# Designing a helical minibinder against a Paludibacter phosphodiester glycosidase domain

This site poses a problem of mixed chemistry. Its loops and strands set aromatic and aliphatic side chains among histidines, basic residues and backbone groups, so a binder must cover greasy surface while accommodating polar neighbours. The target is a phosphodiester glycosidase domain-containing protein from Paludibacter, and the binder has 70 residues.

Target sequence: MLRLTTIFLLCIFGFHFSTAQELKPDFRLPSIGKWLEKRDGAPANWLGKKFQHKELREPINVVIIDPFAKSKEEAINKLMAECKKHGYKDKIGHSSGYCAELDSTRLSQLPGEHKRALANKGFIRTNNHGRILGPEFFDGKYIFVGAFSREAFQLFTKAHHAYRSFLIARNDFCQKLSKGETYKIVGQYNLGNNINTNDVTTGDHDGRAILLFANR

Starting binder: SEAFARLAYRAIVDRLYEYEFISKQQYEDLRRIGRERTPRESFAALRRVAAANGPDAAKVLEILIDYAFQ

Predicted complex (target, then binder):
């Protein structure tokens, strides 16, 4: 009885640890930019709010690849519908105007009703939220990048919103999206975009993006 | 209290501006109103500005007011 419980818990932990391994893809990818960017092209920095007395830099942590969509619009509509189906909806109350880089192309946020953020809960609650940018067509595939983070709302502090995690939000989004029939997790891609200096941090980010691949 | 209402008003106005729900000119006007008028008058003005900017701004404002005074 107790040993079966222990084995079950270790299997759960083993599943979490196995998701950290880098996968070398067997398809070509463009050069993927490391950072979520503000409107002016500077790295997004949590609206200038510090974390542990350091500048918080917001990493790209999701890549979504679609070799089946026949147009940019089809790729976007398919992805947005699937995000909504799995609890990540375009929600009000977040900041806007973010971009990302793919090779030499500057990608804009996906269109949506509110054009703010995809989130799993309302903005005044502790929530996972993120932006998806793109797509860019490359080597027969539409490619999106994403930046997901977990925050807690704080109206009366200087921060107004407290950073909690990049990993929790990245993993939750990708795991939920992969439960459907449209996208699957195919591995992780090393972007090397984790920083922990005296002045700058990427929090709990591990330097990797999760790769999602469309099935249809 | 009036002191808390003034604190909440300023925090909400600052948040709306930082997140681009109101313009720079609207922000400056609302900050002035908060210094010069009662909290009741200030929140009435804030509601009018948010409504003028569309249903999303109005909804965000009411969520923030409910949060601050709940």
């Amino acid at each position: 009885m107790l040993r079966l419980t222990t084995i079950f818990l270790l299997c759960i932990f083993g599943f979490h640890f196995s998701t950290a391994q880098e996968l070398k893809p067997d398809f070509r990818l463009p050069s993927i930019g490391k950072w979520l960017e503000k409107r002016d092209g500077a790295p997004a920095n949590w609206l200038g709010k510090k974390f542990q007395h350091k500048e918080l830099r917001e990493p790209i942590n999701v890549v979504i690849i679609d070799p089946f969509a026949k147009s940019k619009e089809e790729a976007i509509n398919k992805l947005m519908a699937e995000c909504k189906k799995h609890g990540y909806k375009d929600k009000i109350g977040h900041s806007s105007g973010y971009c990302a880089e793919l090779d030499s192309t500057r990608l804009s946020q996906l269109p949506g009703e509110h054009k703010r953020a995809l989130a799993n809960k309302g903005f005044i609650r502790t929530n996972n939220h993120g932006r998806i940018l793109g797509p860019e067509f490359f080597d027969g595939k539409y490619i999106f990048v994403g930046a997901f983070s977990r925050e807690a709302f704080q109206l009366f502090t200087k921060a107004h919103h407290a950073y909690r995690s990049f990993l929790i939000a990245r993993n939750d989004f990708c795991q939920k999206l992969s439960k459907g029939e449209t996208y699957k997790i195919v591995g992780q891609y090393n972007l090397g975009n984790n920083i922990n200096t005296n002045d700058v941090t990427t929090g709990d980010h591990d330097g990797r993006a999760i790769l999602l691949f469309a099935n249809r | 209290s009036e002191a808390f209402a003034r604190l909440a008003y300023r925090a909400i106005v600052d948040r709306l501006y930082e997140y681009e729900f109101i313009s720079k000119q609207q922000y400056e006007d609302l900050r002035r109103i908060g210094r010069e008028r009662t909290p009741r008058e200030s929140f009435a003005a804030l509601r009018r500005v948010a409504a003028a900017n569309g249903p999303d701004a109005a909804k965000v404002l009411e969520i923030l007011i409910d949060y601050a005074f709940q």

All structures and binding outcomes here are computational predictions, and none has been measured. Each round makes its substitutions in the best design so far and is compared with it.

## The end of helix 1 and the adjoining loop

Round 1 is R15Q/Y19N. Binder R15 hydrogen-bonds to the backbone of target G93 and H160 and rests on F153, while Y19 lies against target L47, H94 and S95 and hydrogen-bonds to H161 and R116. The predicted effect is negative, and the starting design stays. Q15 finds a hydrogen bond to H161 but loses the backbone bonds, and N19 no longer reaches L47. Shorter polar side chains probably fill this region less well.

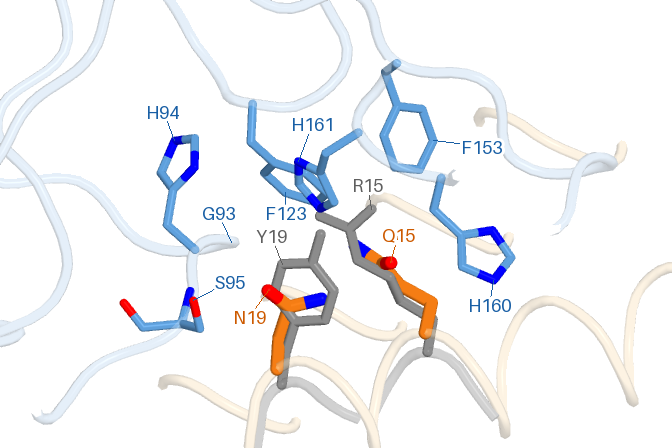
R15Q/Y19N near target G93, H94, H160 and H161, with old side chains in gray, new ones in orange and target residues in blue. Dashes in these pictures mark polar contacts in a single prediction; the text counts only contacts that most of the models share.

Round 2 makes E18L/F21H. Binder E18 touches target L47, forms a salt bridge with K49 and hydrogen-bonds to H160; F21, in the loop, contacts target G93 and R116. Predicted binding is improved, and both substitutions carry forward. L18 lies against L47, K49 and H160, and H21 meets target K115. Binder D56 trades target H114 for a salt bridge with R116, while Y19 loses its backbone bond to R116. Nonpolar packing may repay the lost K49 salt bridge, though neither substitution is tested alone.

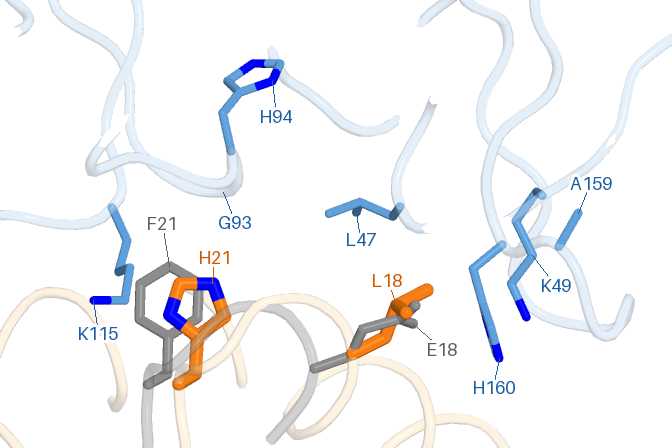
E18L/F21H beside target L47, K49, G93, K115 and H160.

Round 3 introduces Y19F/K59V. Binder Y19 still contacts target L47, H94 and S95 and hydrogen-bonds to H161, and K59 on helix 4 leans on target I92. The pair brings a predicted gain and is kept. F19 retains the ring contacts and now packs against H161, V59 stays on I92, and binder H21 picks up target G93. The hydroxyl appears dispensable, and valine may suit an isoleucine partner better than lysine does.

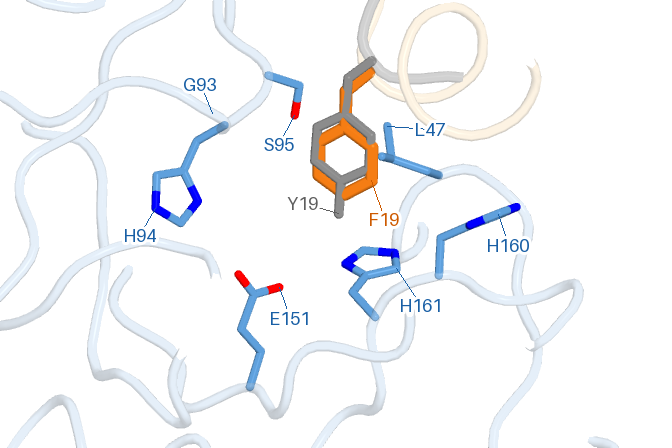
Y19F among target L47, H94, S95 and H161.

## The aromatic patch and its edges

Round 4 tries F4E/I12L, where binder F4 rests on target F156 and I12 on L155. Predicted binding is sharply reduced, and the pair is dropped. No reliable complex emerges, so the new contacts are unknown. Putting a carboxylate against a phenyl ring is a plausible cause.

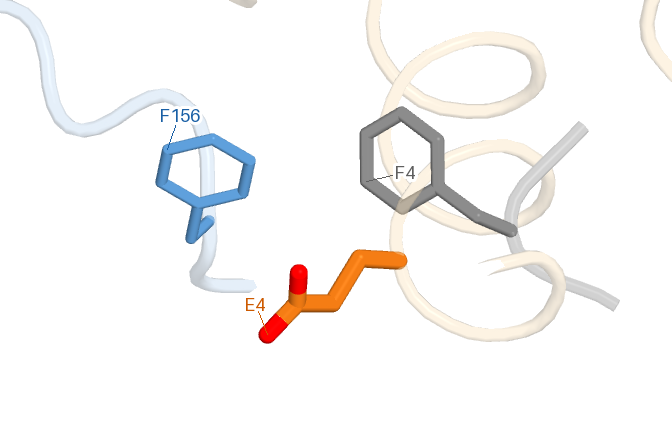
F4E next to target F156.

In round 5, D14N/L64F changes binder D14, which only grazes target H160, and L64, which sits against target F123 and F153. A large predicted loss rules it out. The model cannot place this binder with confidence; a rigid ring at 64 may crowd the two target phenylalanines.

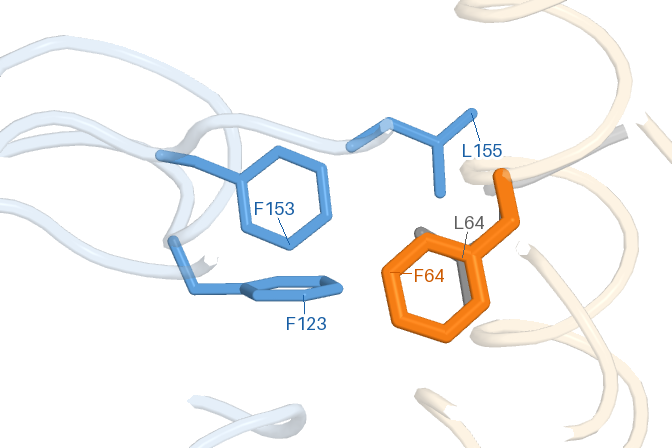
L64F with target F123, F153 and L155.

Round 6 pairs H21T/Y67K. Binder H21 touches target G93 and K115, and Y67 covers target I124, F153 and L155. The predicted effect is strongly negative, and neither is retained. With no dependable pose, the cause is uncertain, but lysine would bring charge to a hydrophobic patch.

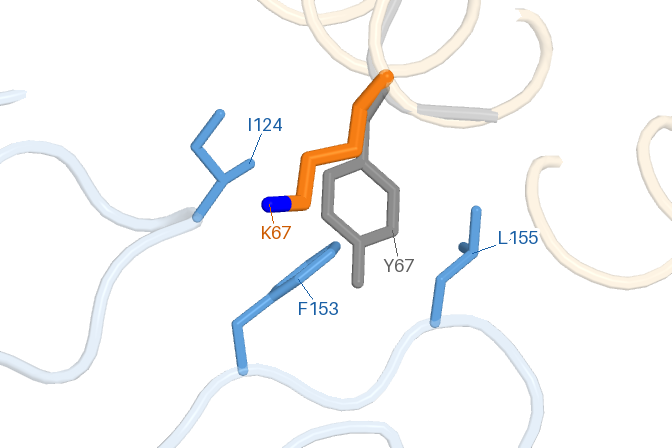
Y67K, overlaid on the earlier pose, near target I124, F153 and L155.

## Contacts along helices 1 and 4

Round 7 tests F19S/V59Y. Binder F19 fits among target L47, H94, S95 and H161, and V59 touches target I92. Predicted binding is greatly reduced, so the round 3 design stands. S19 contacts G93 and H94 and makes a backbone bond to R116, but leaves L47 and H161; Y59 remains on I92. Binder E20 gains contacts with target S95 and S96, while D56 loses its salt bridge. Those additions probably cannot replace the missing ring.

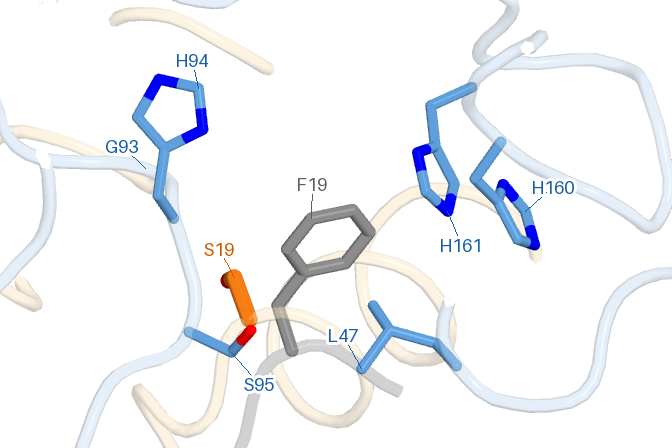
F19S amid target L47, G93, H94 and H161.

Round 8 is A8H/I12V, at binder positions facing target F156 and L155, respectively. The result is a large predicted loss, and the pair is discarded. No convincing binding mode is found. Histidine may be too bulky for the space alanine occupies, and valine may fall short of L155.

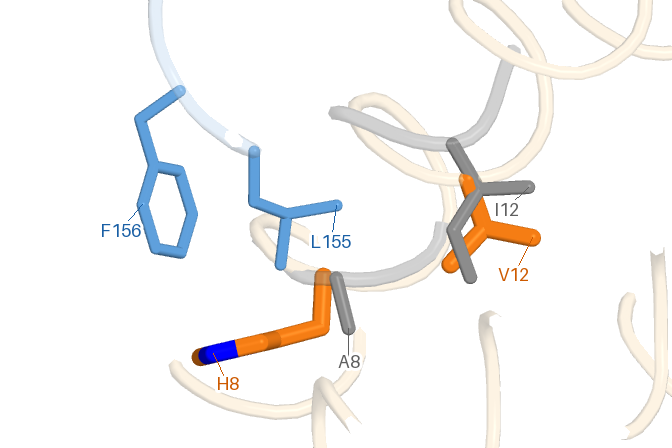
A8H/I12V facing target L155 and F156.

Round 9 makes I63T/L64M on helix 4. Binder I63 contacts target F123 and I124, and L64 contacts F123 and F153. The predicted effect is positive, making this the best design so far. T63 and M64 keep the same partners, so the contacts do not explain the gain. Flexible methionine may settle between the rings more easily than leucine or phenylalanine, but threonine could contribute too.

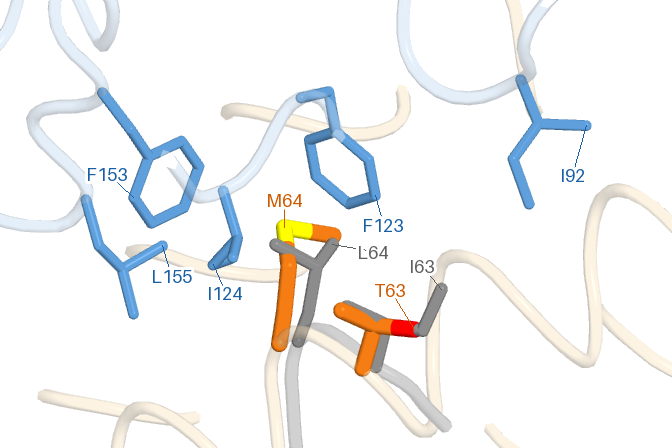
I63T/L64M against target F123, I124 and F153.

Round 10 applies F19L/Y67L. Binder F19 touches target L47, H94, S95 and H161, and Y67 spans target I124, F153 and L155. Predicted binding is much reduced, and both rings stay. The variant has no trustworthy pose, which suggests that at least one of these positions needs more than a generic hydrophobe.

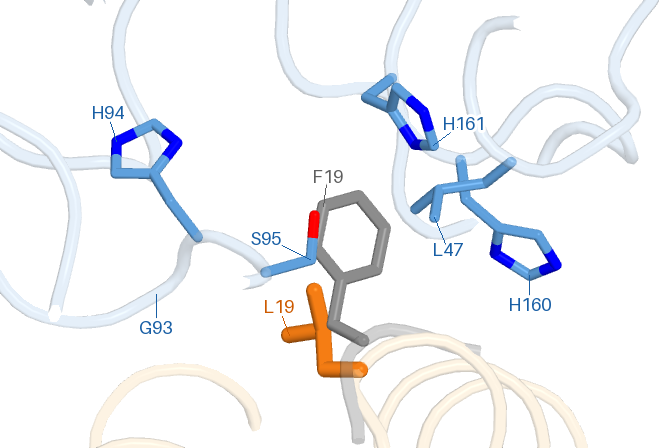
F19L near target L47, H94, S95 and H161.

## Outside the contact surface

Round 11 changes Y9H/E28D, on binder helices 1 and 2, where neither original residue consistently touches the target. Predicted binding is essentially unchanged, and the pair is not adopted. The new residues also make no lasting contact, which probably explains the tolerance, although binder R15 loses its bond to the target G93 backbone.

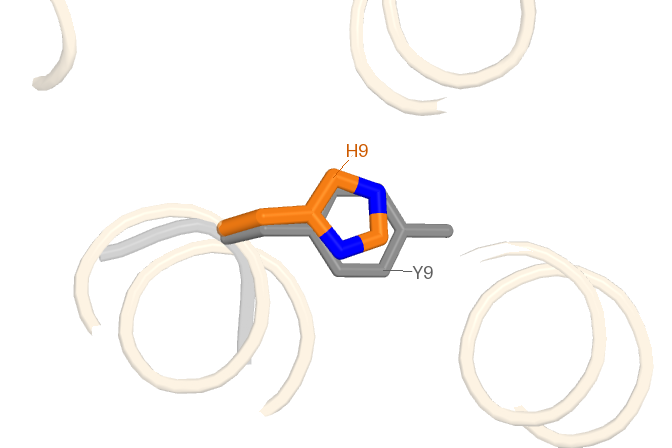
Y9H, with no target residue close enough to be drawn.

## The flanks of the interface

Round 12 combines L7Y/H21V. Binder L7 rests on target F156, and H21 on target G93. A steep predicted loss leaves the round 9 design in place. The complex is not confidently modelled. Tyrosine may crowd F156, or a β-branched residue may distort the loop, as threonine might have in round 6.

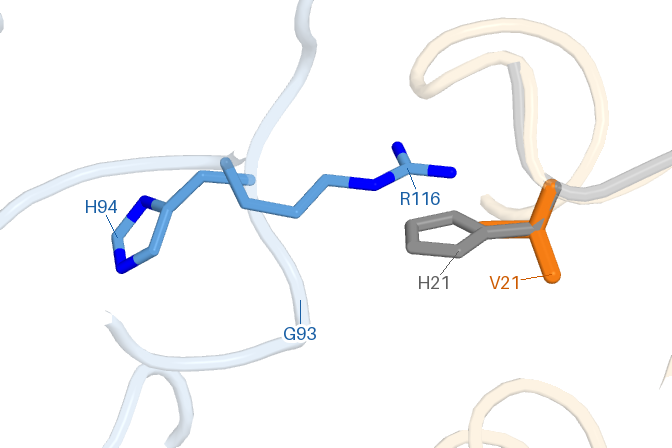
H21V, overlaid on the earlier pose, near target G93, H94 and R116.

Round 13 is A8Q/T63L. Binder A8 lies against target F156, and T63 against target F123 and I124. The predicted effect is strongly negative, so neither carries forward. No credible pose results. As in round 8, position 8 may lack room; alternatively, 63 may prefer the β-branching shared by isoleucine and threonine.

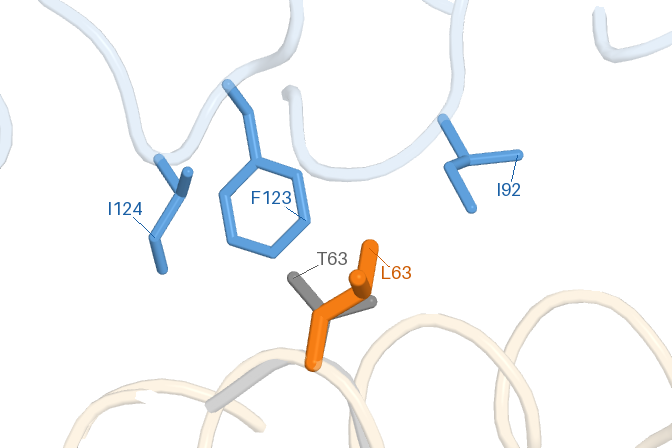
T63L, overlaid on the earlier pose, beside target I92, F123 and I124.

Round 14 introduces L18K/A68S. Binder L18 contacts target L47, K49 and H160, while A68 just brushes target L155 and F156. This gives a large predicted loss and is set aside. The binder's placement is uncertain, but repulsion between its new lysine and target K49 is a reasonable explanation.

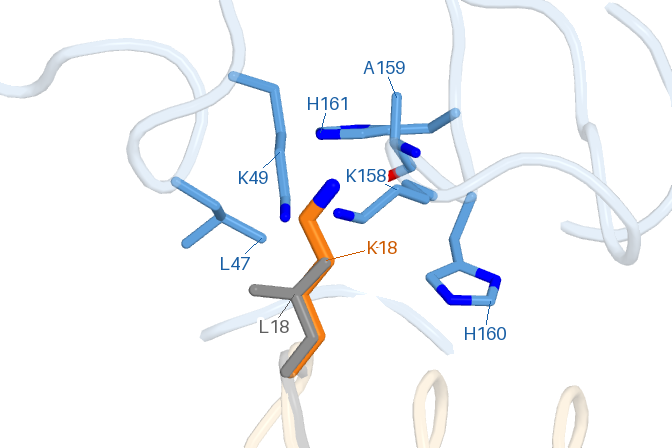
L18K, overlaid on the earlier pose, near target L47, K49 and H160.

## Around the target histidines

Round 15 tries R15S/F19W. Binder R15 bonds to the backbone of target G93 and H160 and lies along F123, F153 and H160; F19 sits among target L47, H94, S95 and H161. Predicted binding is heavily reduced, and the pair is dropped. S15 touches only H160. W19 keeps L47 and H161 and reaches target W46, but leaves H94 and S95, while binder L18 loses L47. Serine seems too short, and the indole may be too large for the original seat.

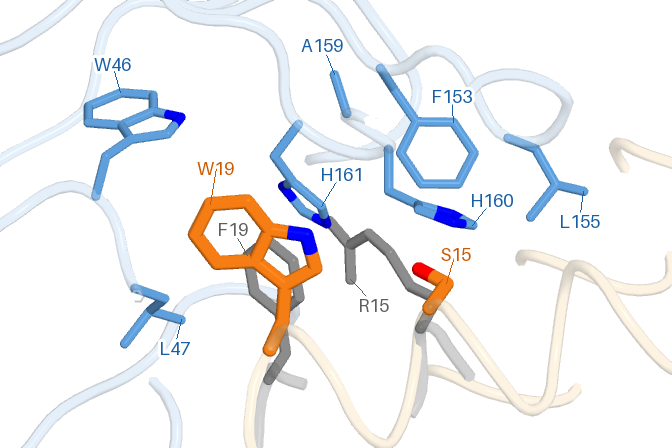
R15S/F19W with target W46, L47, F153, H160 and H161.

Round 16 makes L18N/F19Y. Both original binder residues touch target L47, with L18 also on K49 and H160, and F19 on H94, S95 and H161. The predicted loss is large, and neither is kept. N18 scarcely reaches L47, Y19 misses H161, and binder H21 leaves target G93. Since earlier designs accommodate Y19, the lost packing at 18 is the likelier cause, though it is not isolated.

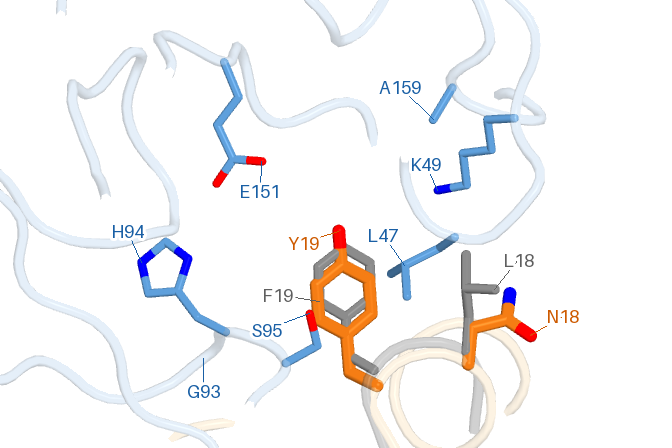
L18N/F19Y near target L47, K49, H94 and S95.

Round 17 tests R15F/V60H. Binder R15 bridges the backbone of target G93 and H160, and V60 nestles against target I92, G93 and F123. The predicted effect is severely negative, and the pair is rejected. No reliable pose is obtained. Phenylalanine cannot supply arginine's side-chain hydrogen bonds, and histidine may overfill the valine's space.

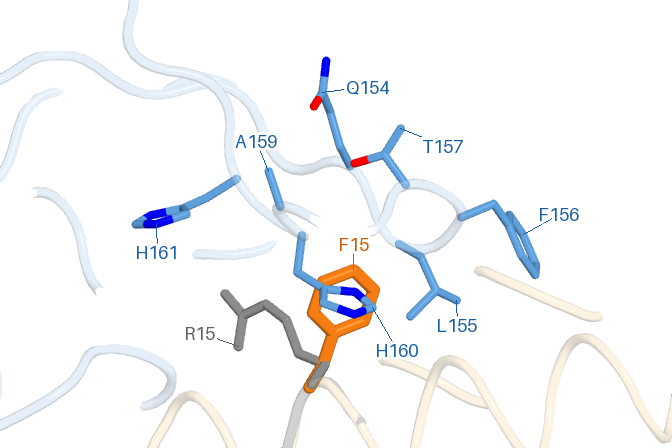
R15F, overlaid on the earlier pose, near target L155, F156, H160 and H161.

## The assembled interface

The best design overall comes from round 9 and carries E18L/Y19F/F21H/K59V/I63T/L64M. It shows a large predicted gain over the start, with a confidently modelled interface.

Final binder: SEAFARLAYRAIVDRLYLFEHISKQQYEDLRRIGRERTPRESFAALRRVAAANGPDAAVVLETMIDYAFQ

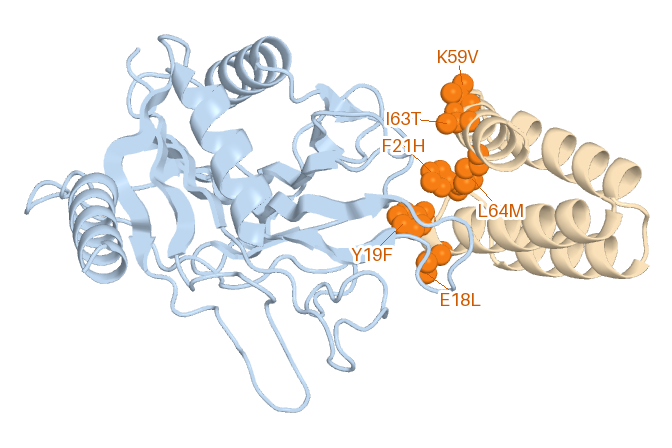
The final complex, with the target in pale blue, the binder in pale orange and side chains that differ from the start as orange spheres.

## What the target wants

Because substitutions come in pairs, preferences at single positions remain inferences. The predictions favor a nonpolar helix 1 face over target L155 and F156, built from binder F4, L7, A8, A11 and I12, with position 8 kept small. Binder R15 supplies length and hydrogen-bond donors for the target G93 and H160 backbone. Leucine at 18 and a phenyl-sized ring at 19 cover target L47 and the nearby histidines. In the loop, binder E20 pairs with target R39, and H21 rests on G93.

On helix 4, the predictions favor compact valines at 59 and 60 against target I92, with D56 bonding to H114. A β-branched residue at 63, flexible methionine at 64 and tyrosine at 67 cover the target's F123, I124, F153 and L155 patch.

They disfavor charge against the hydrophobic patches, lysine beside target K49, replacement of R15, loss of the rings at 19 and 67, and added bulk at binder positions 8 and 60.